Researcher: The target is a DUF1922 domain-containing protein from a Nitrososphaeria archaeon: MEVKALRREYKIVSCPNCGHLQITFAELSFTCYGCGKKNYVSSKYVLYRSENQEDARAMLLSLKMKKACKL

The starting antibody Fv, numbered sequentially along its heavy (H:) and light (L:) chains, is: VH: QVQLVQSGAEVKKPGSSVKVSCKASGYTFTSYGMNWVRQAPGQGLEWMGWIYARLGLIYYNPKFKGRVTITADKSTSTAYMELSSLRSEDTAVYYCARSNSDDALHYWGQGTTVTVSS VL: DIVMTQSPDSLAVSLGERATINCRSSQSLRDDEEGDALEWYQQKPGQPPKLLIYKASTRASGVPDRFSGSGSGTDFTLTISSLQAEDVAVYYCFHTVEFPFTFGGGTKVEIK

A model of the two together, with the target as the first chain:
């Protein structure tokens, strides 16, 4: 039996510095994969939360398309 | 065991529509992405779009310009792909394929042959 | 859209010899969560495609170890270390870094 027992909270965060979207399960800080800056995790940077990894990935793909269309 | 069983072959006239079904079993249908891929005779694979039923998220490859509609019926664990305004170049085998969070297409349906001819 | 270019279009290899298939993408396939979001699929005549490799180098369950994937960024390789008769097929690369997902044009592998 495969157990997906990691009940982490996956958060989609938007970097306050460059706007890059990424998933983190960190509670305190995250390093932006786009610009490299370290940011404190704050509710105003969190666009979506879920304990479900498939949900978080599906939402990330969808949100990246919305951001791309803005350009 | 994960299974994806598609509806049977269709012969269609130009200008009509076709709706292909993909019945899923062996897993929680709404918790994984369902993809549609087609292959014209002697040609390569072409990704058409994707649905994630639990969140109601859908994306269509712009190449199909609003001719594709992808839906899901949660109560029957069945995904659907409808292609409208059919042309002869839409003659192809149409596949459904389930993705995981890695987005890889781990499970495939058997394919549905759609032939568009006058 | 990310364009995926495979080479060669077709390849003839003697049984037991090495087959090498290349895939180049028009932009980086690096994904924050998946590493390199590049996959390889095998399709035998009359059958649906079958996943061989994902994340550029991870073999899918049940795939023989003669199949290996390598490369990163924009340049990727599928290697069949010792070609078997059952490996005659068309091989496709595919990316899943962002929508729309796209396939390469395919590489047909035959016995010489």

Modeller: All structures and binding changes here are computed predictions, with nothing measured in the lab.

Researcher: Rate L:F99L: helps, hurts, or neutral?

Modeller: Neutral, as predicted. L:Phe99 in CDR-L3 rests against Leu61 and Met65 on the target's helix. The smaller leucine keeps only Leu61, which suggests that this contact with Met65 is dispensable. The starting design remains the baseline.

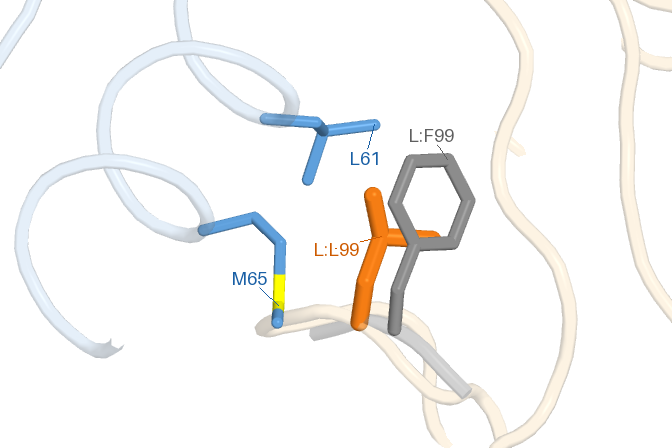
L:F99L beside target Leu61 and Met65, with the old side chain gray, the new one orange and target residues blue. In every panel, a dashed line is a polar contact in that particular model; some don't hold up in repeat predictions, and the text doesn't count them.

Researcher: What's the binding verdict on H:Y52E/L:D32E?

Modeller: Unfavorable: much weaker predicted binding. H:Tyr52 in CDR-H2 lies against target Glu54, Asp55 and Ala58, hydrogen bonding to both the side chain and backbone of Asp55. L:Asp32 in CDR-L1 hydrogen bonds to target His20 and touches Tyr33. The mutant has no reliable docked structure and is dropped. A glutamate facing acidic residues may be repelled, but the substitutions' effects cannot be separated.

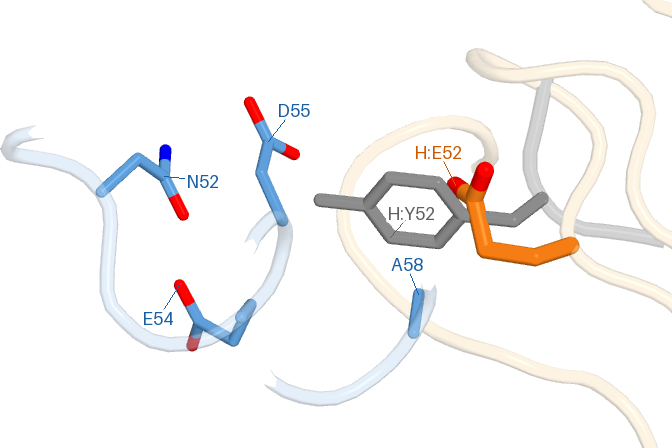
H:Y52E with target Asn52, Glu54, Asp55 and Ala58.

Researcher: Does H:Y32F tend to improve or spoil binding?

Modeller: It seems to do neither in the prediction. Either ring at this CDR-H1 position sits against target Glu54, so the tyrosine hydroxyl appears to add little. The baseline stays.

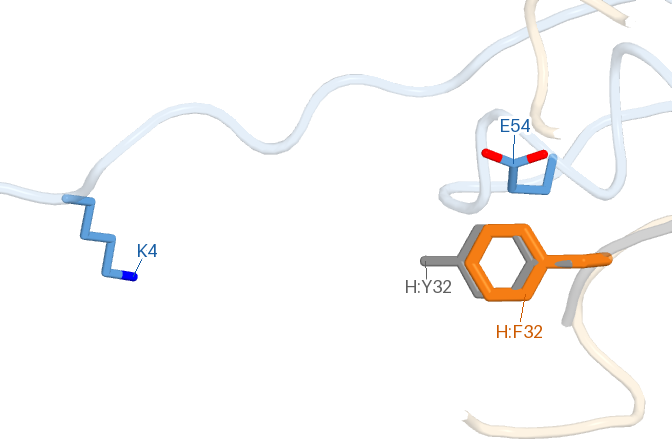
H:Y32F with target Lys4 and Glu54.

Researcher: How would you rate H:Y52L?

Modeller: It is predicted to hurt badly, and tyrosine stays. The mutant cannot be placed on the target with confidence. Leucine is hydrophobic, but it lacks the broad ring that covers target Glu54, Asp55 and Ala58, and its side chain cannot hydrogen bond to Asp55. This substitution comes alone and adds no charge, so the tyrosine itself appears to be an anchor.

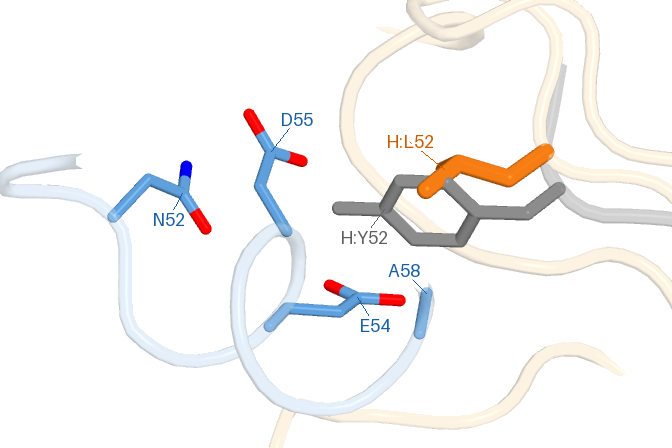
H:Y52L with target Asn52, Glu54, Asp55 and Ala58.

Researcher: What's the verdict on L:E34F?

Modeller: Favorable: stronger predicted binding, making this the new baseline. L:Glu34 in CDR-L1 forms a salt bridge with target Arg57, whereas phenylalanine settles against target Tyr10, Ile23 and Phe25. The loop's other contacts shift too. L:Asp31 gains a backbone hydrogen bond to target His20 and a salt bridge with Lys64, L:Asp32 lets go of His20 and Tyr33, and L:Glu33 trades Ile23 for Tyr33. Reaching a new patch may be worth more than adding to the acids already around Arg57.

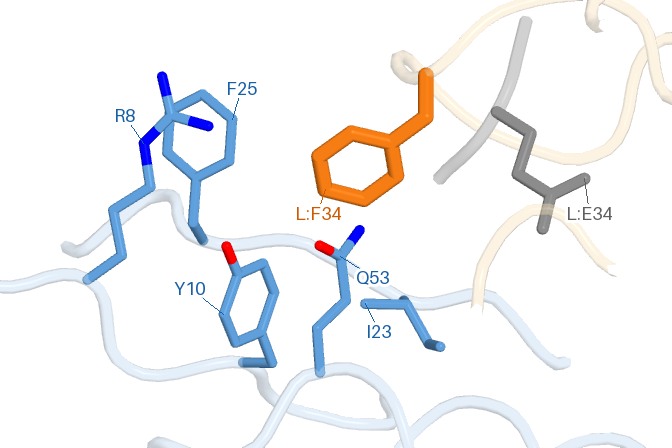
L:E34F with target Arg8, Tyr10, Ile23, Phe25 and Gln53, the old binder overlaid on the new pose.

Researcher: Is H:Y59F/L:D31E likely to improve binding or spoil it?

Modeller: Neither, by the prediction. Phenylalanine in CDR-H2 touches target Met65 as H:Tyr59 does. Glutamate preserves L:Asp31's backbone hydrogen bond to target His20 and its salt bridges with Arg57 and Lys64. Both substitutions conserve the chemistry, and neither is kept.

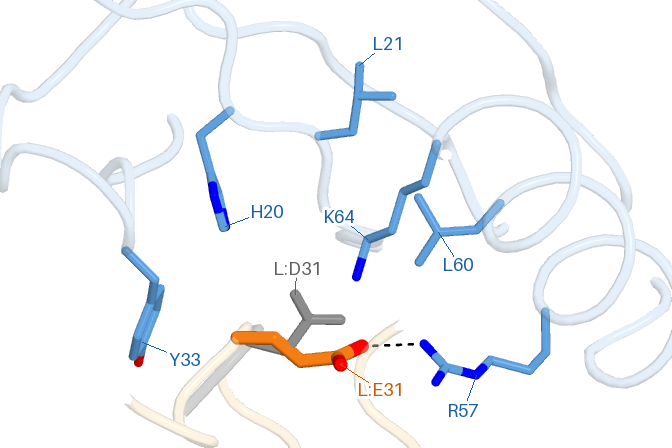
L:D31E with target His20, Leu21, Tyr33, Arg57, Leu60 and Lys64.

Researcher: Rate H:Y59D/L:E33Q: helps, hurts, or neutral?

Modeller: Predicted neutral. H:Asp59 hydrogen bonds to target Ser62 instead of touching Met65, which H:Pro62 picks up. L:Gln33 exchanges the glutamate's contacts with target Thr24 and Tyr33 for packing against Ile23 and a hydrogen bond to Arg57. L:Asp31 also loses target His20 and Lys64. The gains and losses may cancel, and the baseline is unchanged.

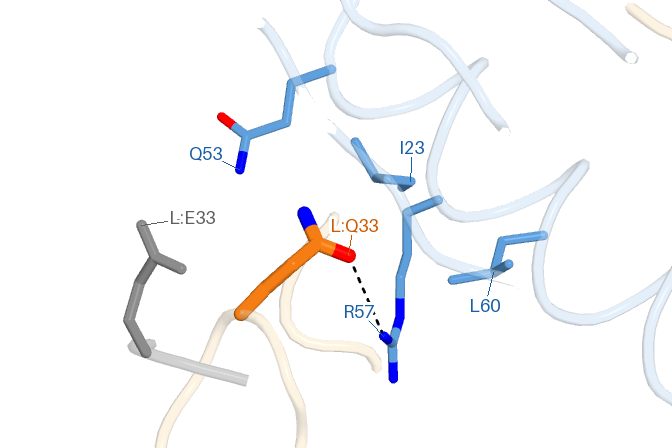
L:E33Q with target Ile23, Gln53, Arg57 and Leu60, the old binder overlaid on the new pose.

Researcher: What's the binding verdict on H:D102Y/L:D31V?

Modeller: Favorable: binding is computed to strengthen, and both are carried forward. H:Asp102 in CDR-H3 has no lasting contact, while tyrosine reaches target Gln53, although neighbouring H:Ser101 and H:Asp103 lose some contacts. L:Val31 gives up the aspartate's salt bridges and hydrogen bond, only grazing the area around target His20 and Lys64. The new ring contact could help, as could removing charges that are costly to shield from water, but neither substitution can be credited alone.

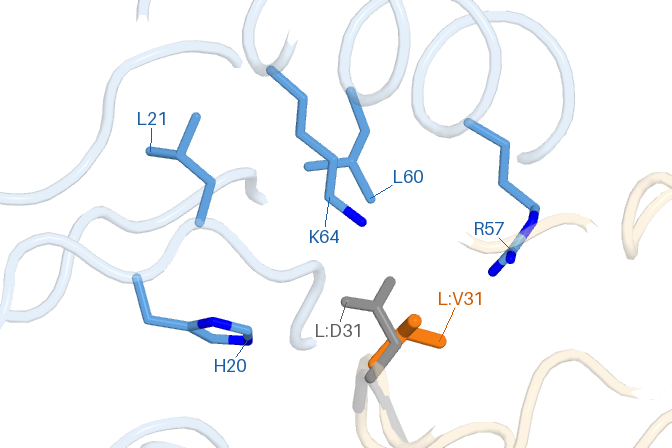
L:D31V with target His20, Leu21, Arg57, Leu60 and Lys64.

Researcher: Does L:R30M tend to improve or spoil binding?

Modeller: It is predicted to improve it, and joins the baseline. Both side chains at this CDR-L1 position lie against target Tyr33, and L:Val31 now also packs against target His20. Methionine offers a flexible, uncharged surface to the tyrosine ring, perhaps keeping the useful contact without the cost of partly burying a charge.

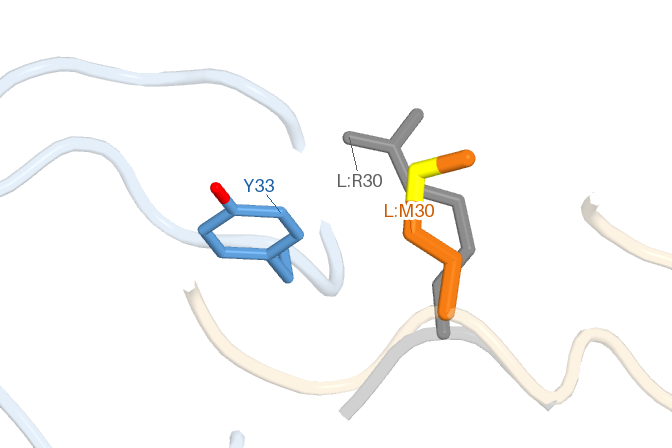
L:R30M beside target Tyr33.

Researcher: How do you rate L:V97F?

Modeller: Neutral in the prediction, so valine stays. This CDR-L3 position hydrogen bonds to target Lys64 through its backbone, which either residue can do. Phenylalanine adds contact with target His20 while L:Val31 loses it, so the ring may simply take over an existing job.

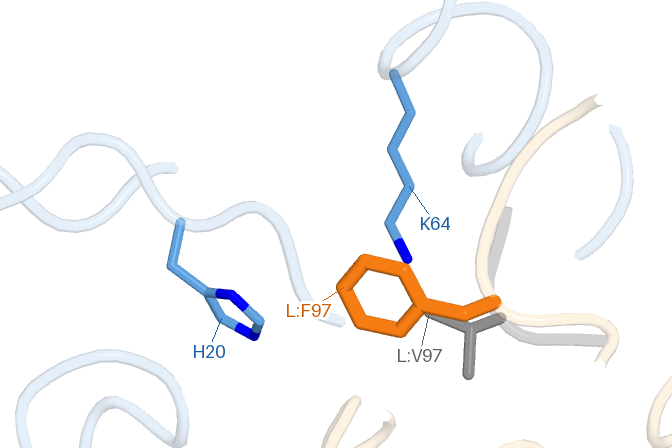
L:V97F with target His20 and Lys64.

Researcher: And the verdict on H:Y52K/H:R54Q?

Modeller: Unfavorable: far weaker predicted binding, so the baseline stands. Lysine still touches target Glu54 and Ala58, but replaces the tyrosine's hydrogen bonds to Asp55 with a salt bridge. Glutamine only brushes Asp55, losing H:Arg54's salt bridge to it and hydrogen bond to target Asn52. Either substitution could be responsible, though the result fits the earlier sensitivity of H:Tyr52.

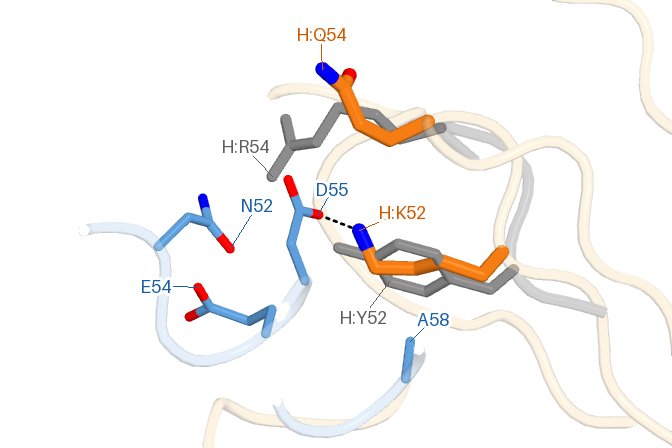
H:Y52K/H:R54Q with target Asn52, Glu54, Asp55 and Ala58.

Researcher: Would L:D32S improve binding or spoil it?

Modeller: It is expected to spoil it, and is set aside. In the current baseline, L:Asp32 forms a salt bridge with target Arg57. Serine cannot, and makes only glancing contact with target Ile23 and Tyr33. L:Val31 also loses target His20, and H:Tyr102 loses Gln53. With the acids at L:31 and L:34 already gone, this charge may matter more.

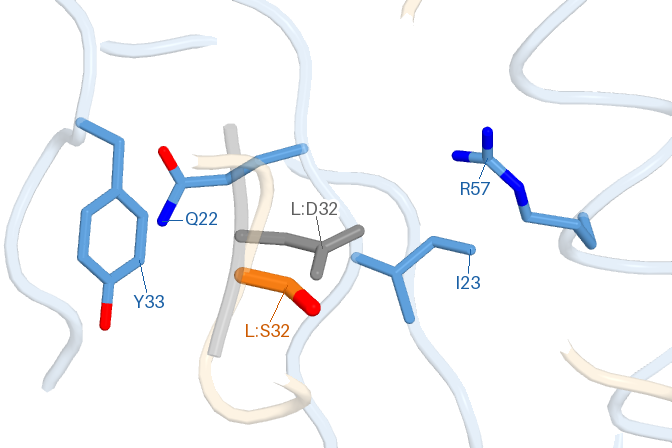
L:D32S with target Gln22, Ile23, Tyr33 and Arg57.

Researcher: Rate H:S101Y: helps, hurts, or neutral?

Modeller: It hurts greatly in the prediction, so serine stays. H:Ser101 in CDR-H3 hydrogen bonds to target Glu54 and, through its backbone, to Gln53. Tyrosine still bonds to both and packs against them and Arg57. However, H:Tyr102 loses target Gln53 and L:Val31 loses His20, while other CDR-L1 contacts appear. The contacts alone don't explain so large a drop; the bulky ring may disturb how the loops sit.

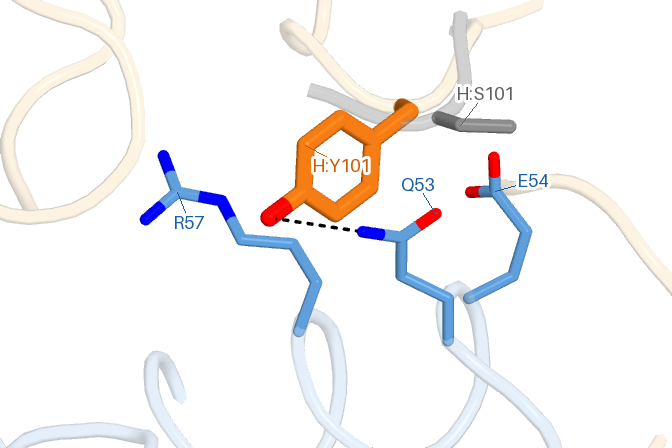
H:S101Y with target Gln53, Glu54 and Arg57.

Researcher: What's the binding verdict on H:Y32E?

Modeller: Unfavorable: weaker predicted binding, and the baseline holds. The ring's contact with target Glu54 disappears, and glutamate finds no stable partner. H:Arg54 also loses its hydrogen bond to target Asn52, and H:Ser101 its bonds to Gln53 and Glu54. Since phenylalanine is tolerated here, the likely cause is losing the ring, placing like charges together, or both.

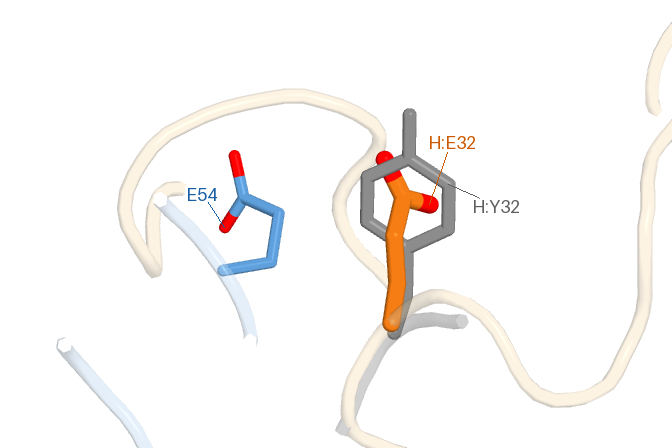
H:Y32E beside target Glu54.

Researcher: Does L:F34D tend to improve or spoil binding?

Modeller: It is predicted to improve it, and becomes the baseline. Aspartate gives up target Tyr10 and Ile23, but keeps Phe25 and forms a salt bridge with Arg8. L:Val31 moves from target His20 to a backbone-to-backbone hydrogen bond with Ile23 in a target strand. L:Asp32 gains contact with Ile23 and a backbone hydrogen bond to Tyr33, which L:Glu33 releases. The starting glutamate has the same charge but pairs with Arg57, so the shorter acid's placement probably matters more than charge alone.

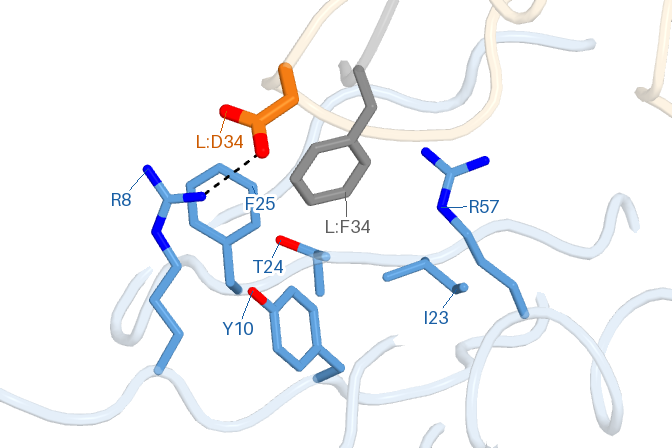
L:F34D with target Arg8, Tyr10, Ile23, Thr24, Phe25 and Arg57.

Researcher: Which design is best overall?

Modeller: That mutant, which is H:D102Y/L:R30M/L:D31V/L:E34D relative to the start. It is predicted to bind far better than the starting design, with a confidently modelled interface.

Its sequence is: VH: QVQLVQSGAEVKKPGSSVKVSCKASGYTFTSYGMNWVRQAPGQGLEWMGWIYARLGLIYYNPKFKGRVTITADKSTSTAYMELSSLRSEDTAVYYCARSNSYDALHYWGQGTTVTVSS VL: DIVMTQSPDSLAVSLGERATINCRSSQSLMVDEDGDALEWYQQKPGQPPKLLIYKASTRASGVPDRFSGSGSGTDFTLTISSLQAEDVAVYYCFHTVEFPFTFGGGTKVEIK

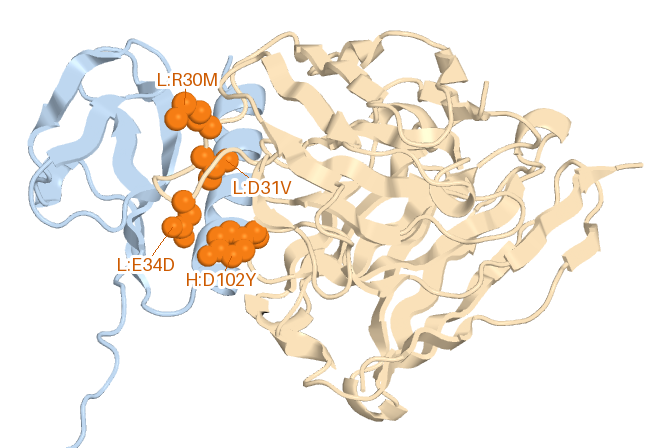
The whole final complex, with the target pale blue, the binder pale orange and side chains that differ from the start as orange spheres.

Researcher: What does this target want from a binder?

Modeller: On the target's helix, the predictions favor H:Tyr52 covering Ala58 and hydrogen bonding to Asp55, with H:Arg54 supplying a positive charge beside it. They favor an aromatic ring at H:32 against target Glu54 and a small serine at H:101. Tyrosine at H:102 and valine at L:31 are supported only as a pair.

Target Arg57 is met by acids at H:103 and L:32. Toward target Phe25 and Arg8, the predictions prefer aspartate at L:34, then phenylalanine, over glutamate. Against target Tyr33, they prefer methionine to arginine at L:30. H:59, L:33, L:97 and L:99 appear more tolerant.

They argue against replacing H:Tyr52, putting an acid at H:32, crowding H:101 with a large ring or removing the charge at L:32. Extra contacts do not reliably improve predicted binding, particularly when neighbouring residues lose theirs.